# Editing a minibinder against a Tubby C-terminal domain-containing protein

The target is a Tubby C-terminal domain-containing protein from Bacillales.

Target sequence: MEQFTYQVPEEMHISTIIPIINEQREAVFEIRKQQHKFLARFVHNTLRGGLPYSYKIANAYGKPLYTIVCAFPGIRYKLTDHLSSQTVPIASHRVHLIEKAYHFRLDNLEYSFEKDYKDVGYLKCNNKQVATVSMPIKTNISLFKKLELDTIIIKSTTQEVASLAAVLYHTFYYYDA

Starting binder: MLVDVSGWSDEQLDTFSARFDAAMRRLRRGIRINPETDPEARQAVRDAKREFAVLREILREAN

Predicted complex (target, then binder):
Amino acid sequence: MEQFTYQVPEEMHISTIIPIINEQREAVFEIRKQQHKFLARFVHNTLRGGLPYSYKIANAYGKPLYTIVCAFPGIRYKLTDHLSSQTVPIASHRVHLIEKAYHFRLDNLEYSFEKDYKDVGYLKCNNKQVATVSMPIKTNISLFKKLELDTIIIKSTTQEVASLAAVLYHTFYYYDA
Amino acid sequence: MLVDVSGWSDEQLDTFSARFDAAMRRLRRGIRINPETDPEARQAVRDAKREFAVLREILREAN
């Protein structure tokens, strides 16, 4: 298992670049927010279900790897694999009453992504776990919390799988309480 | 009810979205740490709820 980390700023704008670093402290991926004005045209007046959003992950040289488009949060998601130029739907269903699990098929491989009770995300490929994504929560949050960034830890079988796990977690679980 | 925000500039939409994400982050952290026993967690939940109310008012004015 390889380990990767990233820190999420308090506000994420379209100009924000989030580097993901490996165990050697080298930046290997970037997460960026994409704003799709057409997709964001309508917002629910209660803010229930969140806002439309799209996140992209690229390698350290800026070559796009994956994009997840969320046109209607909670309803419709699409994943684009930029290396194969494929776009596939991401299906969702409820697990444990309120938690959603996500699944999709890419290159004849069946992927699932779900969160446990401790907010650890699990990415499986053909029913084999290939990555975990977690955000350690300190029990004492009184120290410097206004300046403290959330740290996300990715553990994966390969670097390639880490990029997919990161964009899935950031899109589906990081902002969703 | 959906609110049509197509009249917003790219900057207005980006700012609104960033504020919403920050409020969600604050809410999530406050709830997970336990607002019953931690006054800063409780305050984070209150601040997030106040921000959501502001964001809902901005949406109401857009309609």

Every structure here is a model, and every effect on binding is computed from those models rather than measured.

## The N-terminal loop and the charged residues of helix 1

Round 1 makes the edits D14E/E40I. Binder D14, in helix 1, hydrogen-bonds to target H13 and the backbone of target I14, while binder E40, in helix 2, rests against target S142. Computed binding drops sharply, and the variant finds no reliable placement. A longer glutamate may overshoot the hydrogen bonds that aspartate makes, though the isoleucine could also be responsible.

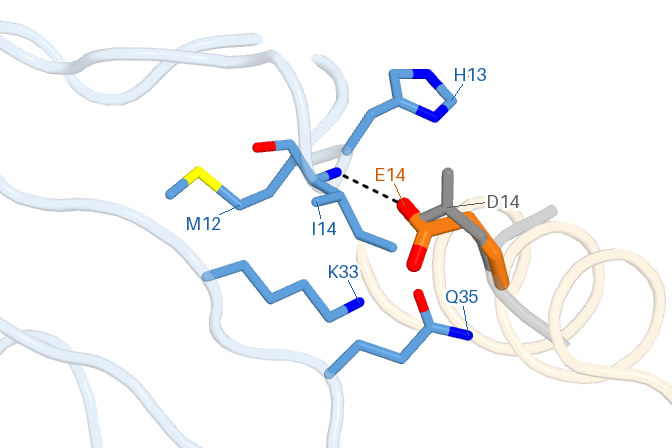
D14E near target H13 and I14, with the old side chain in gray, the new one in orange and target residues in blue. Here and below, any dashes link polar atoms that lie close in one sampled model; only those that persist from model to model count as bonds in the text.

Round 2 tries V5D/R28D on the starting design. Binder V5, in the N-terminal loop, pairs its backbone with target R41 and touches target V43. Binder R28, in helix 1, lies against target Y174 and hydrogen-bonds to its backbone. The edits are predicted to destabilize the complex severely, and no dependable pose emerges. Aspartate cannot donate arginine's hydrogen bond and may be repelled by nearby target D176, but the edit at position 5 is not cleared.

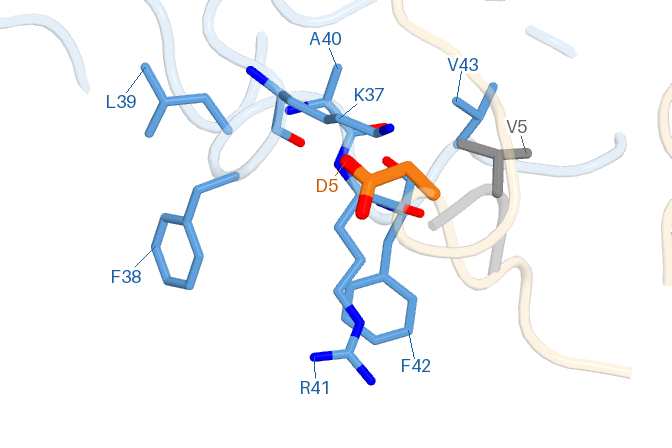
V5D, with the variant laid onto the earlier pose beside target R41, F42 and V43.

Round 3 combines L2Y/R28Q/F52Y. Binder L2 lies against target F42 and H44, binder R28 holds the target Y174 backbone, and binder F52 in helix 2 grazes target L47. Computed binding is essentially unchanged, so the start remains the incumbent. Binder Y2 adds target V43, binder Y52 hydrogen-bonds to the target T46 backbone, and binder Q28 only brushes target Y174. The arginine's hydrogen bond appears dispensable here, although the tyrosines may be compensating.

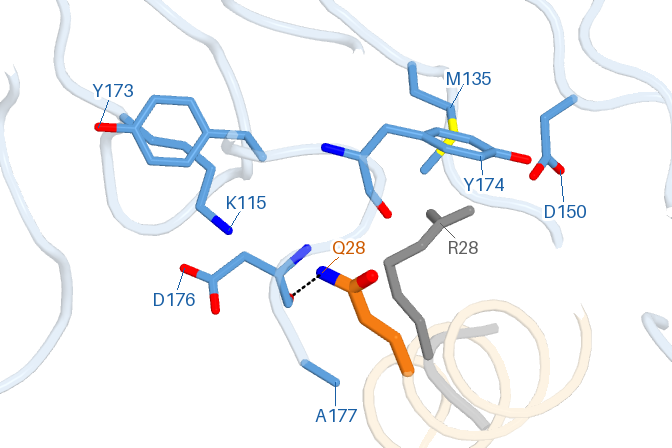
R28Q beside target Y173, Y174 and D176.

In round 4, V5M/A44E replaces the binder valine lying on target R41 and V43, along with a helix 2 alanine that has no lasting contact. The variant is a poorer predicted binder. Binder M5 touches target A40 and V43, and binder E44 stays free. Backbone pairing is lost from binder M1, V3 and position 5 to target N45, V43 and R41, suggesting that the loop loosens without gaining a substitute.

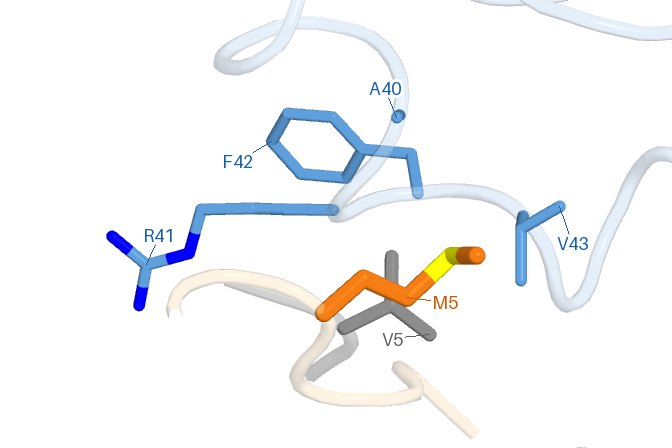
V5M next to target A40, R41 and V43.

Round 5 turns to R28E/R32M. Binder R28 bonds to the target Y174 backbone, and binder R32 touches target I137 and forms a salt bridge with target D119. Computed binding falls steeply, with no trustworthy pose. Both acidic replacements at position 28 have now fared badly where neutral glutamine was tolerated. Negative charge there is a plausible culprit, although each acid came with another edit.

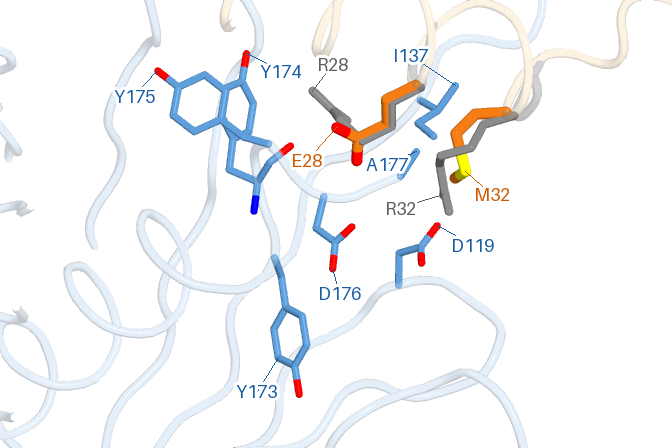
R28E/R32M, with the variant laid onto the earlier pose near target D119, I137, Y174 and D176.

Round 6 tests L2N/R29Y. Binder L2 rests on target F42 and H44, and binder R29 in helix 1 pairs with target D150. These edits are predicted to destabilize the complex. Binder N2 only skims target V43 and H44, binder Y29 just reaches target K138, and the salt bridge from binder D4 to target R41 disappears. New contacts between helix 1 and target Y173 to Y175 apparently do not repay the lost packing and charge pairs.

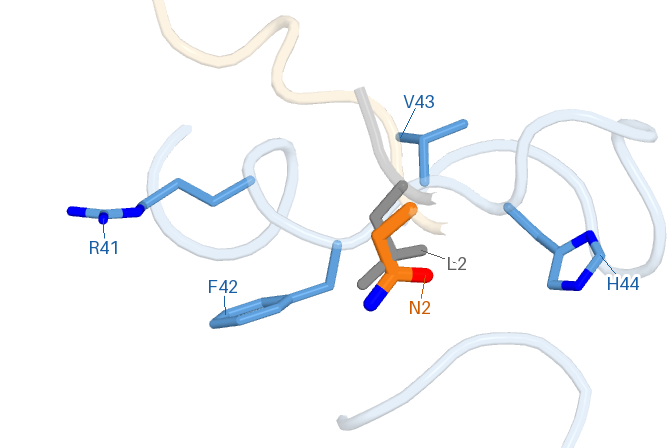
L2N beside target F42, V43 and H44.

Round 7 introduces A18R/L59E. Binder A18 in helix 1 sits against target H13, and binder L59 in helix 2 covers target V43, N45 and L47. The result is a far poorer predicted binder that cannot be placed with confidence. Arginine may crowd a spot suited to alanine, or glutamate may put a charge against a largely nonpolar patch.

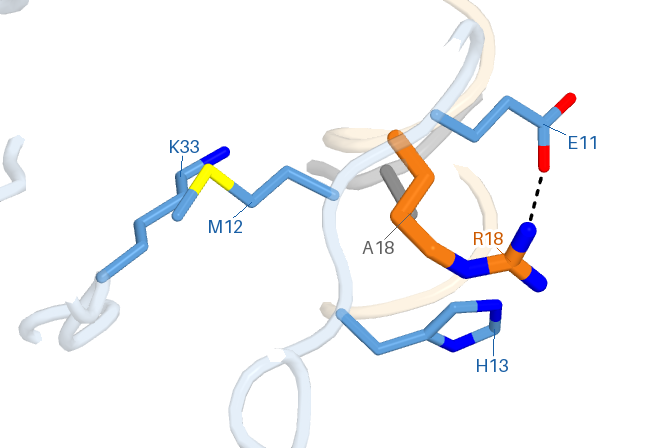
A18R near target E11, M12 and H13.

## The middle of helix 1 and the flanking contacts

Round 8 edits neighbors in helix 1, F20H/D21E. Binder F20 lies on target L47, G50 and L51, while binder D21 forms a salt bridge with target K33 and touches target Y175. Computed binding goes up, and this variant becomes the incumbent. Binder H20 stays against target L47 and hydrogen-bonds to its backbone. Binder E21 keeps its predecessor's contacts and adds a hydrogen bond to target Y55. A polar ring and a longer acid both seem to find new partners, so neither edit takes sole credit.

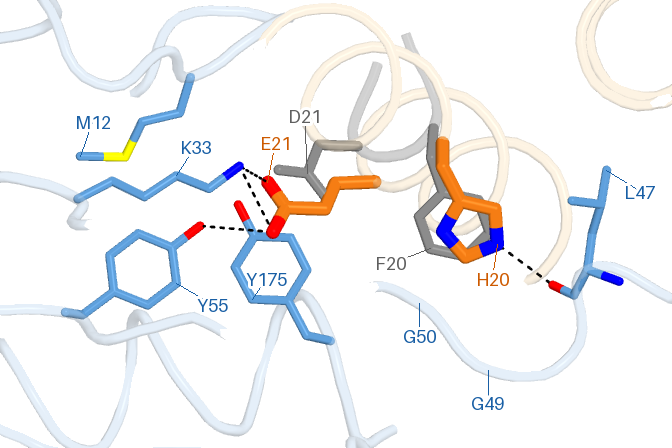
F20H/D21E among target K33, L47, Y55 and Y175.

Round 9 applies V5E/R32L/V54R to that incumbent. Binder V5 pairs with the target R41 backbone and touches target F42 and V43. Binder R32 bridges to target D119, and binder V54 in helix 2 makes no regular contact. The edits are predicted to stabilize the complex, and all three are carried forward.

The pose shifts. The binder's N-terminal backbone pairing is lost, binder E5 grazes target F38 and L39, binder L32 brushes target D119, M135 and I137, and binder R54 remains free. Meanwhile binder S17 and H20 engage target Y53, the histidine through a hydrogen bond, and H20 also meets target L51. The gain may come from this reseating of helix 1, since the edited side chains themselves touch so little.

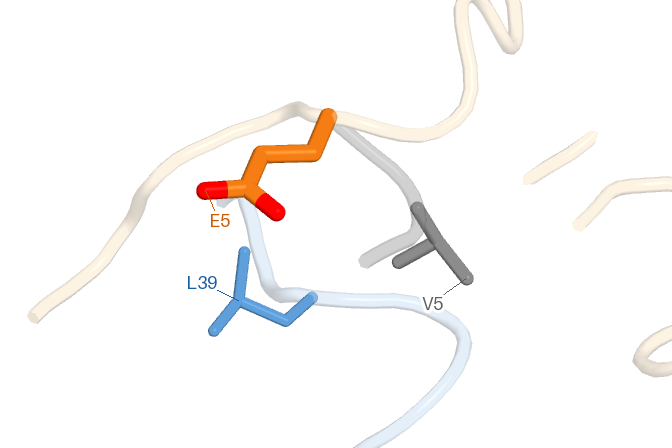
V5E near target L39, with the old binder laid onto the new pose.

Round 10 makes L13G/F52H. Binder L13 in helix 1 lightly contacts target Q35, H36 and F38, and binder F52 leans on target L47. Computed binding plunges, leaving no credible pose. Glycine may weaken the helix and remove support within the binder, while histidine offers a less hydrophobic surface to the target leucine.

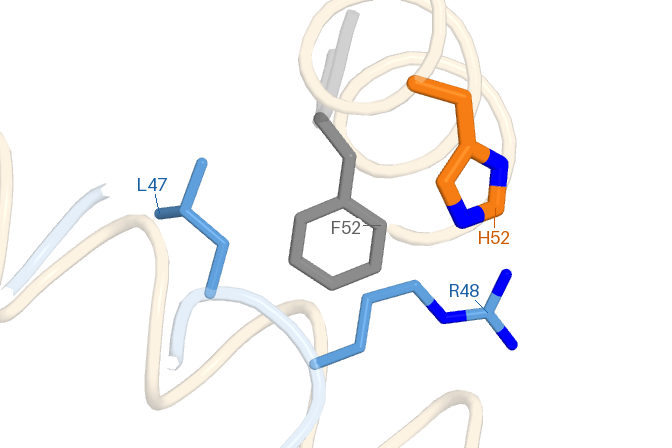
F52H, with the variant laid onto the earlier pose beside target L47 and R48.

## The ends of the helices and the target's 141–145 segment

Round 11 tries L32F/N63L. Binder L32 skims target D119, M135 and I137, and the binder's C-terminal N63 has no consistent partner. The variant is a poorer predicted binder than the incumbent. Binder F32 now presses against target D119 and I137, and binder L63 reaches target R41. The contacts do not explain the decline, but they show that more contact need not help.

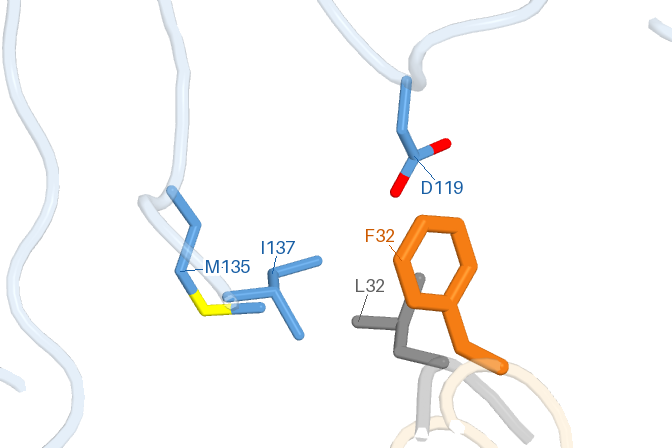
L32F beside target D119, M135 and I137.

Round 12 brings V3I/I31G/E40I. Binder V3 touches target L39, binder I31 grazes target A177, and binder E40 forms a salt bridge with target K145. Computed binding goes down. Binder I3 and G31 make no sustained contact, and binder I40 touches target L143 instead. Binder R29 also loses its hydrogen bond to the target F144 backbone, and binder I33 leaves target I141 and K145. Removing the acid, or adding a flexible glycine, may release this whole target segment.

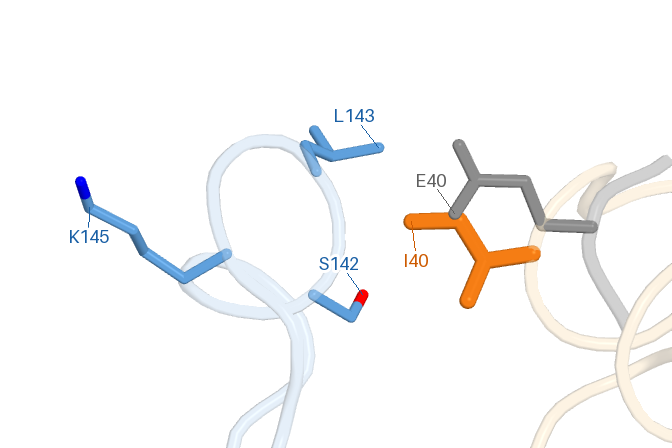
E40I near target S142, L143 and K145.

Round 13 tests H20Y/E21D/I33G. Binder H20 hydrogen-bonds to target Y53 amid target L47 and L51. Binder E21 bonds to target K33 and Y55, and binder I33 nestles against target I141, F144 and K145. The edits are predicted to destabilize the complex greatly. Binder Y20 bonds to the target G49 backbone instead, binder D21 keeps target K33 but trades Y55 for Y53, and binder G33 loses touch. The salt bridges from binder D38 and E40 to target K145 are also weakened, as the first breaks and the second residue loses its packing there. Disturbing both the central polar network and a hydrophobic anchor probably accounts for the size of the loss.

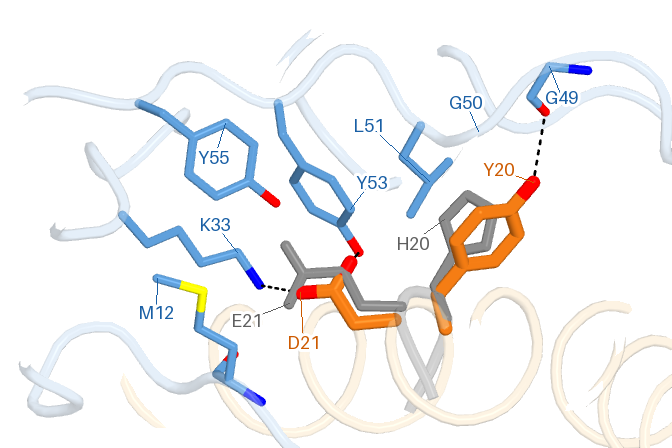
H20Y/E21D among target K33, G49, L51, Y53 and Y55.

## Helix 2 and the N-terminus

Round 14 adds aromatic side chains with D4W/K49F. Binder D4 only grazes target K37, and binder K49 in helix 2 has no stable contact. Computed binding holds level, and the incumbent stays. Binder W4 pairs its backbone with target L39 and lies against target R41, while binder F49 meets target R48. Binder L2 gains backbone pairing too, but binder F16 and L59 leave target V43, so gains and losses may cancel.

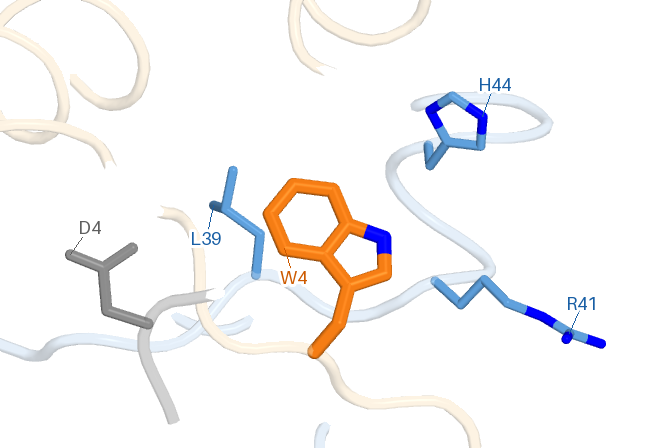
D4W near target L39 and R41, with the old binder laid onto the new pose.

Round 15 makes the conservative edits L55I/R56K in helix 2. Binder L55 has no persistent contact in this pose, and binder R56 lies against target L47. This is a much poorer predicted binder. Binder I55 stays clear of the target, and binder K56 just brushes target H44 and T46. Farther away, binder I33, D38 and E40 lose contacts with target K145. A branched isoleucine might alter how the helices pack, but the local contacts hardly explain so large an effect.

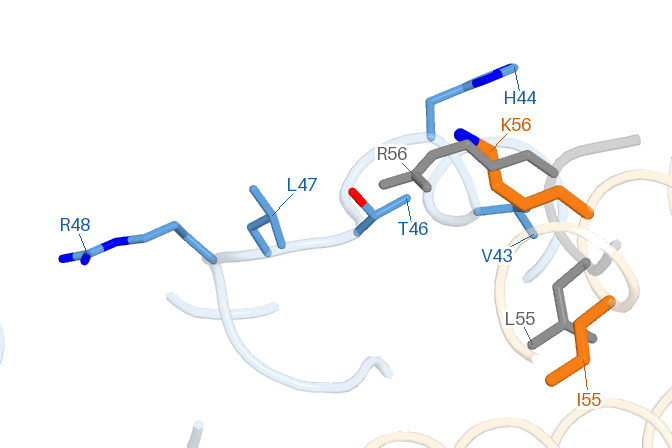
L55I/R56K near target H44, T46 and L47.

Round 16 combines M1S/E21D/F52L. Binder M1 touches target F72, binder E21 bonds to target K33 and Y55 amid L51, Y53 and Y175, and binder F52 rests on target L47. Computed binding goes down by a wide margin. Binder S1 and L52 make no lasting contact. Binder D21 retains target K33 and Y175 but loses L51, Y53 and Y55. As in round 13, aspartate seems too short to reach Y55, though again it is not tested alone.

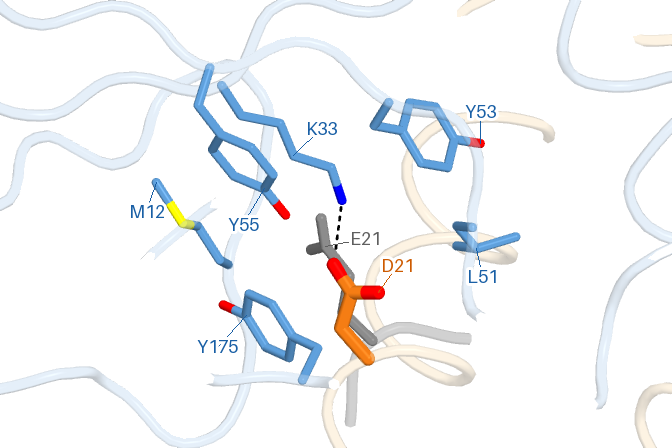
E21D among target K33, Y53, Y55 and Y175.

Round 17 pairs F52L/E57A in helix 2. Binder F52 contacts target L47, and binder E57 has no regular target partner. The edits are predicted to stabilize the complex, giving a new incumbent. Binder L52 now sits against target V43, binder A57 stays free, and binder R28 comes near the like-charged target K115. Leucine may fit the nonpolar patch, and alanine may steady the helix. Since F52L also appeared in round 16, that loss more likely arose from its companions.

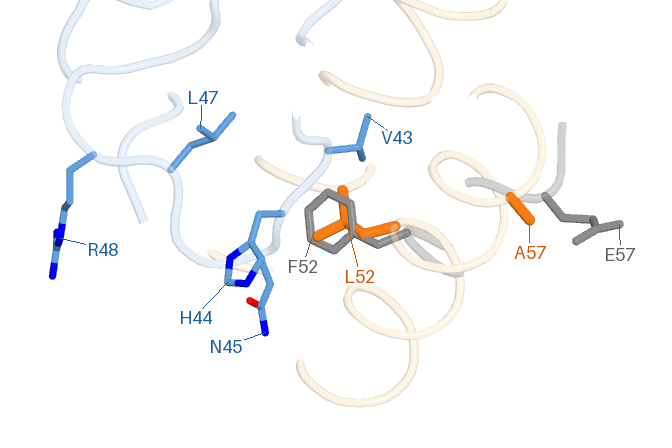
F52L/E57A near target V43 and L47.

## What this target wants from a binder

The best design overall comes from round 17. It carries V5E/F20H/D21E/R32L/F52L/V54R/E57A and is a far better predicted binder than the start, with a confidently modelled interface.

Best binder: MLVDESGWSDEQLDTFSARHEAAMRRLRRGILINPETDPEARQAVRDAKRELARLRAILREAN

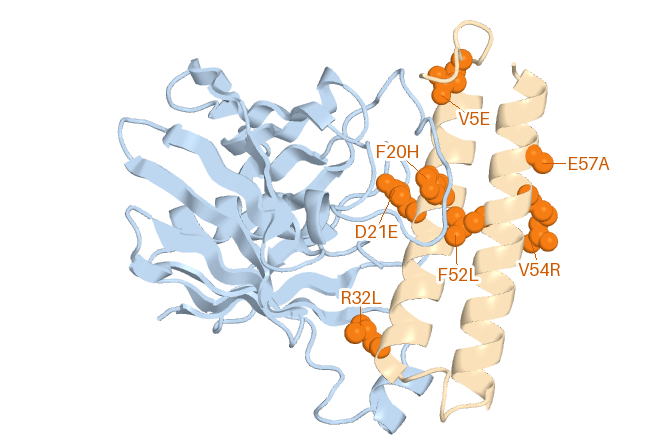
The whole final complex, with the target in pale blue, the binder in pale orange and side chains that differ from the start as orange spheres.

The predictions favor an interface carried mainly by helix 1. At its center, binder position 20 suits a compact polar ring that bonds to target Y53, and position 21 suits an acid long enough to reach both target K33 and Y55. The favored design keeps a short acid at 14 and a small side chain at 18, both against target H13.

Farther along, binder R25 and R29 pair with target D150 and donate hydrogen bonds to the target backbone. R25 was never edited, so its role rests on the models alone. Binder R28 bonds to target Y169 and the backbone of Y173 and Y174, although glutamine was tolerated in the earlier pose.

On one flank, the predictions favor a branched hydrophobic residue at binder position 33 for target I141 and F144, with acids at 38 and 40 for target K145. On the other, binder L13, F16, L52 and L59 cover target L39 and V43. The N-terminal backbone pairing appears expendable when helix 1 gains contacts.

The predictions disfavor variants with an acid at binder position 28 or 59, glycine in helix 1, a shortened acid at 21, isoleucine at 40, or extra bulk at 18 or 32. Even the mild L55I/R56K pair fares badly. Because every round changed several residues, these preferences remain inferences from combinations.